User: Here is a 64-residue minibinder and its target, a protein adenylyltransferase from Gammaproteobacteria.

Target: MASNLIEYAEPPYDLQYLKSIHAQLFGDLYDWAGKLRQIDISKGDTRFCNFSRIEIETNKLLKPLQEKKYFQGLAPQQLIPQLADLYCELNVIHPFREGNGRTQRIFFEHLIAHCGYGIDWSRIDSQQQWIQANIEGFYGNLNPLIKIFEICFIQNT

Starting design: MDIEEFLEYLDEEDLEIARKLIEIARSGEKVSREEFRERLKQLNKKYGFPSLMYRILKEFRKNR

Co-folded model of the target and the binder:
Amino acid sequence: MASNLIEYAEPPYDLQYLKSIHAQLFGDLYDWAGKLRQIDISKGDTRFCNFSRIEIETNKLLKPLQEKKYFQGLAPQQLIPQLADLYCELNVIHPFREGNGRTQRIFFEHLIAHCGYGIDWSRIDSQQQWIQANIEGFYGNLNPLIKIFEICFIQNT
Amino acid sequence: MDIEEFLEYLDEEDLEIARKLIEIARSGEKVSREEFRERLKQLNKKYGFPSLMYRILKEFRKNR
Repeated sequence: MASNLIEYAEPPYDLQYLKSIHAQLFGDLYDWAGKLRQIDISKGDTRFCNFSRIEIETNKLLKPLQEKKYFQGLAPQQLIPQLADLYCELNVIHPFREGNGRTQRIFFEHLIAHCGYGIDWSRIDSQQQWIQANIEGFYGNLNPLIKIFEICFIQNT
Repeated sequence: MDIEEFLEYLDEEDLEIARKLIEIARSGEKVSREEFRERLKQLNKKYGFPSLMYRILKEFRKNR
């Protein structure tokens, strides 16, 4: 019943696009699929964005991508650090009650495909490496996440 | 995203703390990384502005 087939679509890659991915992924599982959380959440001692500000902060984050033409034209050396930064910026907001990681990874698959590249998350060596890279990113150290993006990135095959 | 926007929502005492933390991050002043991070986490626990914390921490690491 649930489908993991999420079709790539034309821009804009904005908050509505992100919510659409979540709705498609989780529509059979959650009544609130595709809807921003209305509660505050934390992971450990890490508090995510105040729920009343999620829409504002996410729009501020994603609307400028249109002016940047969604990173089109950047070589991977310049692209990957900006993708990692955007990934962390969105991750600290954490817009949904559950399913943020999977939703976000698909959003980035589509953004990267729009640039003419690809990303293969199965190249991540371990879940622990992924978790640690995201923790380091949350505290401002993007280097582990950049390295994972480099490993997973697909240019020409 | 403008760090200064978040400052408008802070209580007076917390605003002074946040301004000091931003100055330290930008100046390259030597401080305990662990203490710096902990002060930001306490501020974030109260307000739920993790984007502010993330950007200050990026600046801190960039200047070191």

How does the design sit?

Advisor: Its fourth helix lays P50, M53, Y54 and L57 across target residues including F48, V92, F138 and Y139, while its R55 and K58 pair with the target's E89 and D85. Helix 3 and the following loop hydrogen-bond to the target loop around R47, and the binder's N-terminal end rests by target E57 and K60. All structures and outcomes here are computed predictions, with no experiment to confirm them.

User: Call the best design so far the template. In the first round, is binding stronger or weaker with S51→M?

Advisor: Stronger, by prediction. The helix 4 serine only grazes the target, whereas methionine settles against target C49, E57, V92 and I93. Its long, flexible side chain probably fills a largely hydrophobic hollow. This mutation enters the template.

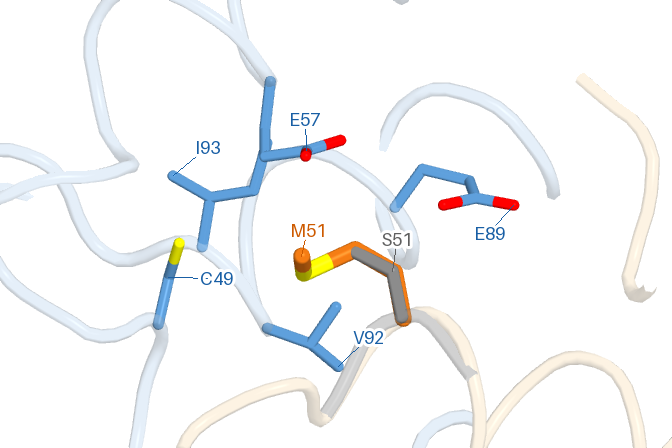
S51→M, with the old side chain gray, the new one orange, and target C49, E57, E89, V92 and I93 blue. In every panel, a dashed line is a polar contact in that particular model; some don't hold up in repeat predictions, and the text doesn't count them.

User: How does P50→K/M51→A stack up against the template?

Advisor: Far behind in predicted binding. Proline, on helix 4, nestles against target F48, C49 and V92; lysine loses C49 but stretches to F138 and hydrogen-bonds to T46. Alanine keeps only target V92. Emptying the hollow and putting a charge among nonpolar residues could both contribute.

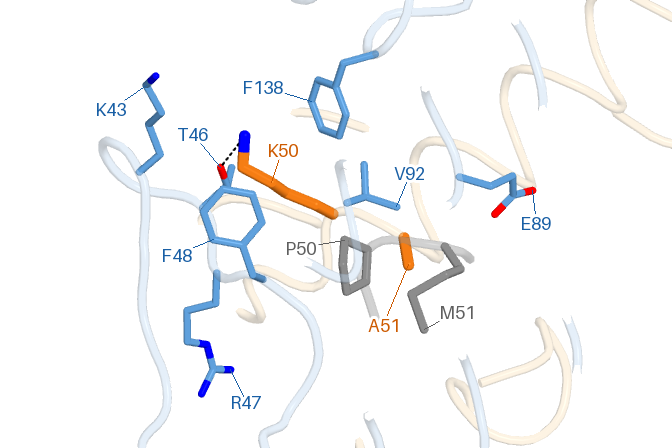
P50→K/M51→A beside target T46, R47, F48, V92 and F138.

User: Is Y54→W/R61→K likely to make the binder stickier?

Advisor: No, it is predicted to be less sticky. On helix 4, tryptophan trades tyrosine's hydrogen bond to target D85 for one to the G137 backbone. Lysine still touches target N141 but lacks arginine's hydrogen bond to it. The tyrosine hydroxyl may suit this acidic spot, though neither mutation is tried alone.

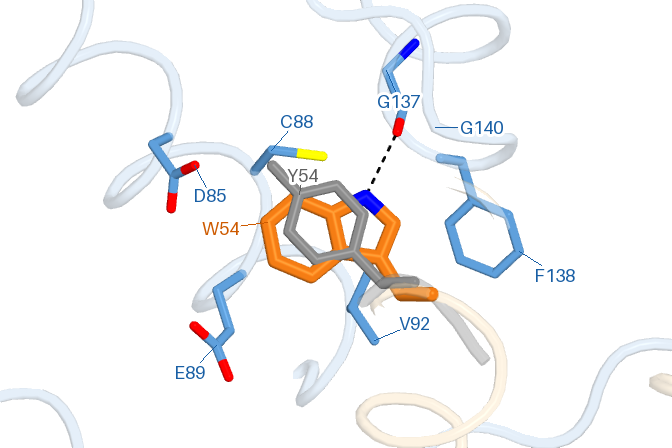
Y54→W among target D85, C88, E89, V92 and G137.

User: What would you expect N44→Q/L57→D to do to binding, if anything?

Advisor: Weaken it greatly, the prediction says. In the template, N44 on helix 3 hydrogen-bonds to the backbone of target R47, and L57 on helix 4 leans on target Y139. The variant cannot be placed reliably, so its contacts are unknown. Aspartate is plausibly a poor partner for an aromatic ring, and glutamine may overreach the backbone.

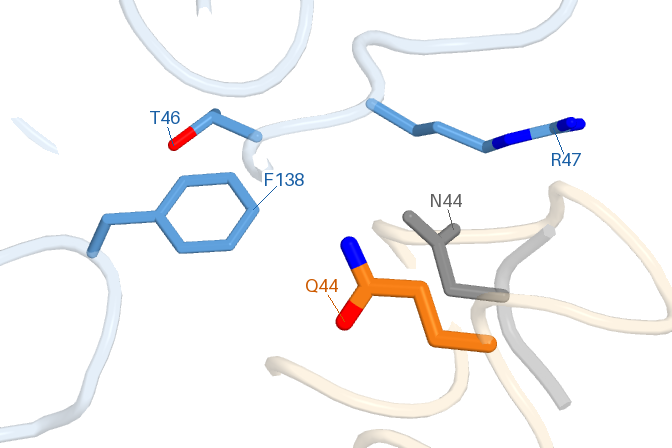
N44→Q near target T46, R47 and F138.

User: Sort L57→P/R61→E into a bin: stronger binder, weaker binder or no change.

Advisor: A much weaker binder, as modelled, again without a trustworthy placement. The original residues touch target Y139 and N141. Proline probably disrupts helix 4, and glutamate reverses a charge on a helix that faces acidic target residues.

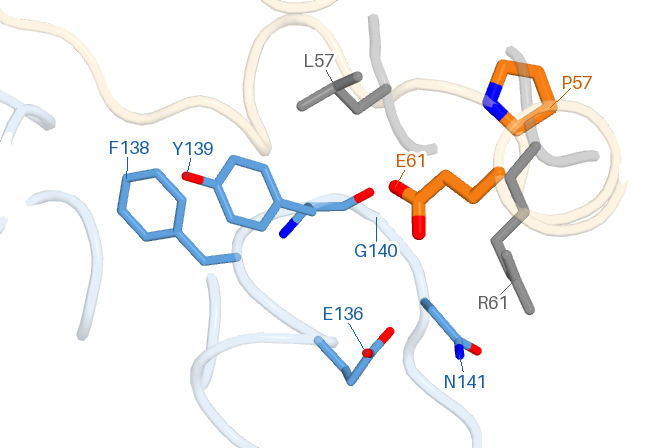
L57→P/R61→E laid onto the template's pose, near target E136, Y139 and N141.

User: How would binding shift with R37→S/K41→R/K58→L?

Advisor: It is expected to weaken. On helix 3, serine nearly loses R37's contact with target Y139, while R41 keeps lysine's hydrogen bond to Y139 but drops its salt bridge to target D45. On helix 4, leucine touches target G140 and L142 but gives up the salt bridge to D85. The lost charge pairs may matter, although binder R55 now reaches target D85.

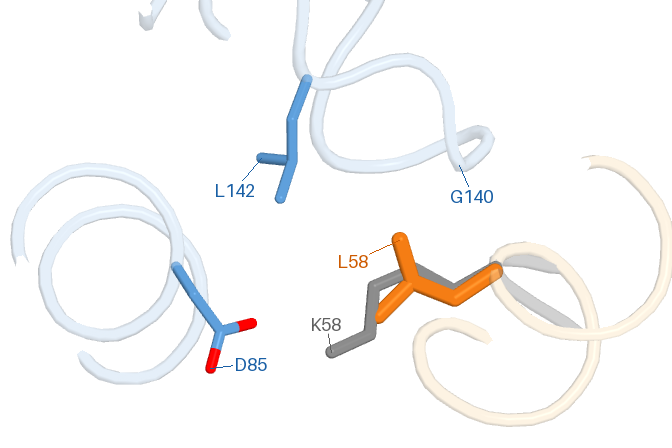
K58→L beside target D85, G140 and L142.

User: Pick the word for binding with F6→N/L57→F: stronger or weaker?

Advisor: Weaker, in the prediction. Position 6 on helix 1 only brushes target E57 either way, and phenylalanine rests on target Y139 as leucine does. The contacts leave the drop unexplained.

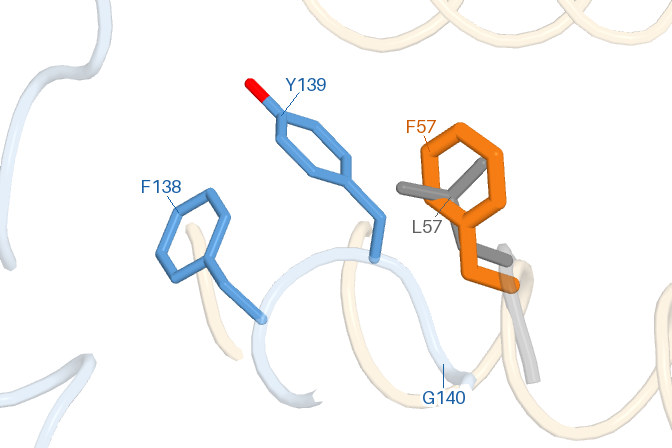
L57→F beside target F138, Y139 and G140.

User: How does M1→Q/F6→H/Y47→Q compare with the template?

Advisor: Its computed binding is far behind. The N-terminal glutamine loses methionine's contact with target K60, histidine gains a hydrogen bond to target E57, and position 47 on helix 3 stays marginal to the interface. Binder Y9 also lets go of target R53, though new salt bridges form. Replacing these bulky, largely nonpolar residues may loosen the binder's own packing.

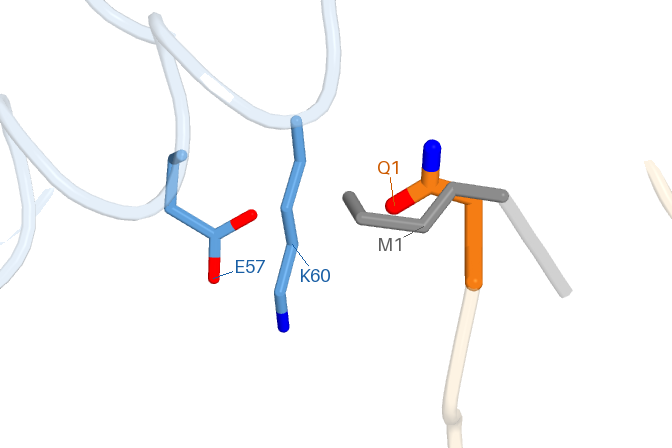
M1→Q near target E57 and K60.

User: Would M1→W/L57→K make the binder stickier?

Advisor: No, far less sticky by prediction. The template's M1 and L57 touch target K60 and Y139, but the variant has no dependable pose to compare. A charge may again be unwelcome against Y139, although the tryptophan could share the blame.

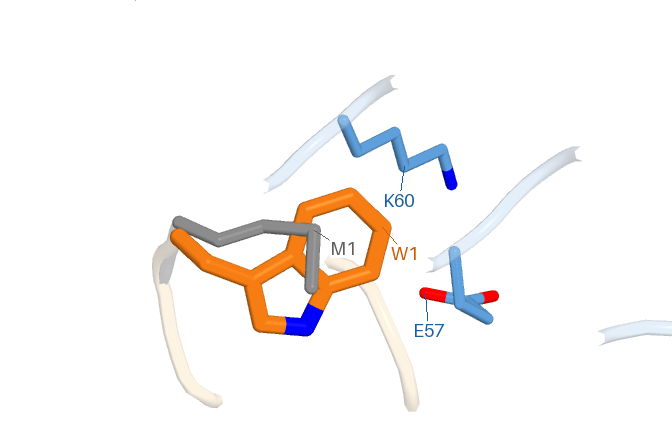
M1→W laid onto the template's pose, near target E57 and K60.

User: What should F6→Y do to binding strength?

Advisor: Probably nothing; it is modelled about level, and the template stays. Phenylalanine skims target E57, while tyrosine lies against it and donates a hydrogen bond. Binder Y9 meanwhile loses its hydrogen bond to target R53, which may offset that gain.

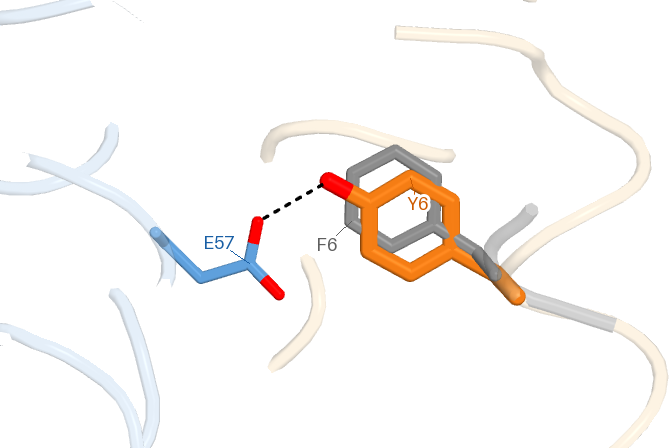
F6→Y beside target E57.

User: Which bin takes M53→Q: stronger, weaker or no change?

Advisor: No appreciable change is predicted, so the template keeps methionine. That helix 4 residue rests on target F138, which glutamine hardly reaches. The contact seems to contribute little.

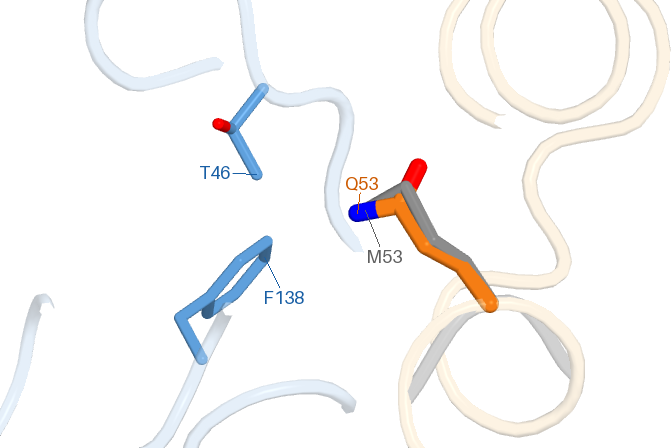
M53→Q near target T46 and F138.

User: How would binding move if the binder took on Y9→L/R37→I/R61→K?

Advisor: It is predicted to strengthen, and all three join the template. Leucine on helix 1 stays against target R53, and lysine against target N141, each without its predecessor's hydrogen bond. Isoleucine replaces arginine against target Y139, where a compact hydrophobic group may suit the ring. Binder E5 also gains a salt bridge to target K60, and binder Y54 reaches target L142. No single mutation can be credited.

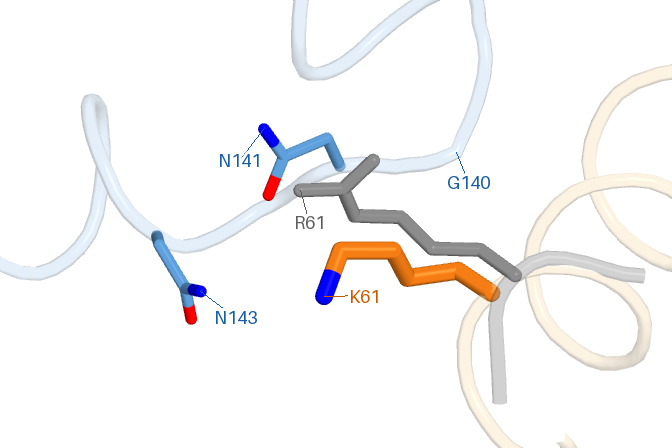
R61→K beside target G140, N141 and N143.

User: Stronger or weaker with K45→D?

Advisor: Weaker, as computed. This helix 3 position keeps its backbone hydrogen bond to target R47, but the new carboxylate may be repelled by the target's own D45. Contacts also shift around the binder's N-terminus, so the cause is uncertain.

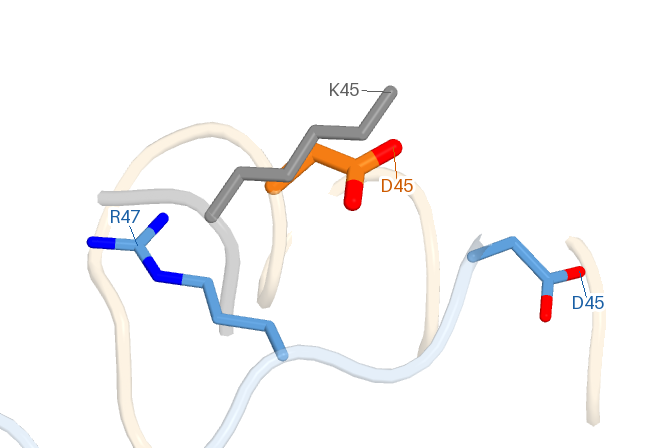
The binder's K45→D near target D45 and R47.

User: Where does F6→L/K41→R stand against the template?

Advisor: Ahead in predicted binding, so both carry forward. Leucine largely gives up phenylalanine's contact with target E57. Arginine lies along target D45, without lysine's salt bridge, and hydrogen-bonds to target Y139. Its longer reach may help, but K41→R also appears in an earlier losing combination, so its own contribution is unclear.

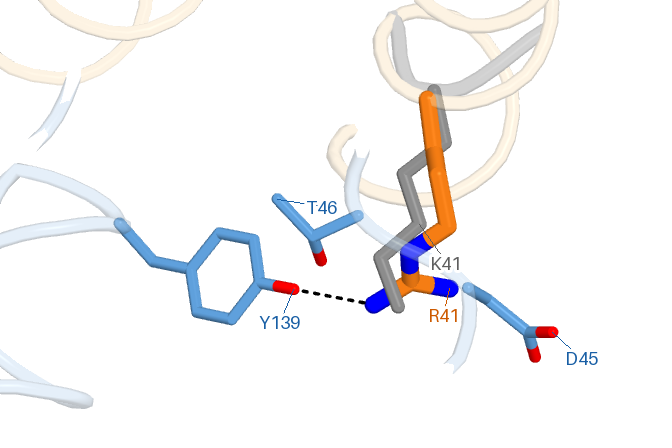
K41→R beside target D45, T46 and Y139.

User: Is M1→R/E5→F likely to add stickiness?

Advisor: No, the binder is expected to be much less sticky. Neither residue at position 1 holds a steady contact here. On helix 1, phenylalanine forfeits glutamate's salt bridge to target K60 and finds no replacement, and the bridge from binder R33 to target E136 also disappears. Poorer charge matching is a plausible cause.

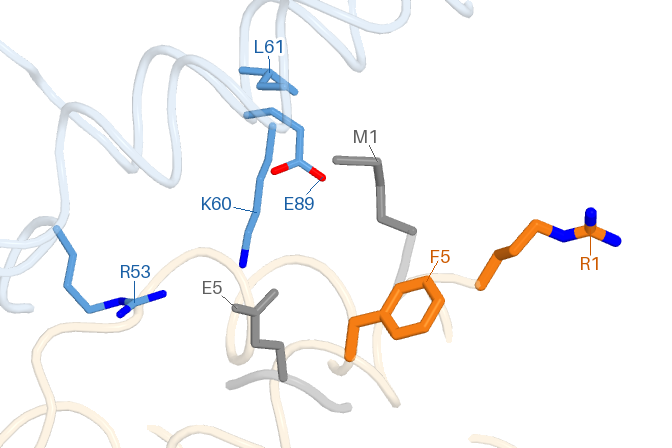
M1→R/E5→F near target R53, K60, L61 and E89.

User: What effect on binding would you expect from L9→Q/G48→Q?

Advisor: A large predicted weakening. Q9 loses leucine's contact with target R53. In the loop, Q48 touches target R47 in place of glycine's backbone hydrogen bond with target N50, and binder K45 loses its backbone bond to target R47. Glycine may permit a close fit that glutamine cannot, though the two mutations are not separated.

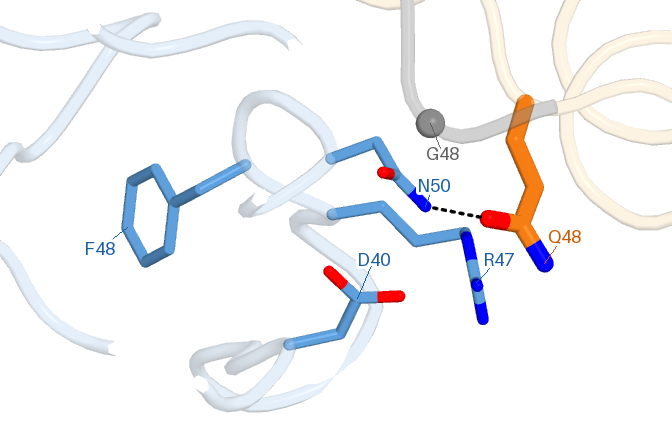
G48→Q beside target R47, F48 and N50.

User: Which design is best overall?

Advisor: The one carrying F6→L/Y9→L/R37→I/K41→R/S51→M/R61→K. It has a confidently modelled interface and is predicted to bind far better than the start.

Final design: MDIEELLELLDEEDLEIARKLIEIARSGEKVSREEFIERLRQLNKKYGFPMLMYRILKEFKKNR

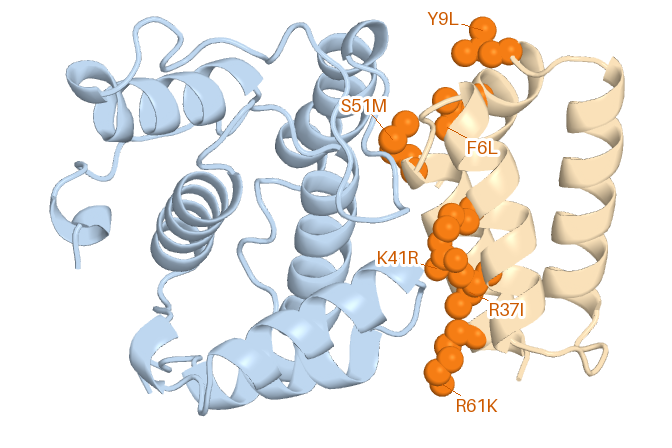
The whole final complex, with the target pale blue, the binder pale orange and side chains that differ from the start as orange spheres.

User: What does this target want from a binder?

Advisor: The predictions favor a helix with a hydrophobic center and charged edges. The clearest evidence is for a long nonpolar side chain at binder position 51, where methionine meets target C49 and I93. Around it, the best design keeps P50 against target F48, Y54 hydrogen-bonded to target D85, and L57, I37 and R41 around target Y139. Its R55, K58 and E5 pair with the target's E89, D85 and K60, while its N44 to G48 stretch holds the target loop through hydrogen bonds involving backbone atoms.

Binder M53 tolerates glutamine and position 6 tolerates tyrosine, whose extra hydrogen bond brings no predicted gain. The predictions disfavor aspartate at binder position 45. Less certainly, because those mutations come in combinations, they also disfavor charge or proline at 57, lysine at 50, and replacing M1, E5, N44, G48, Y54 or K58.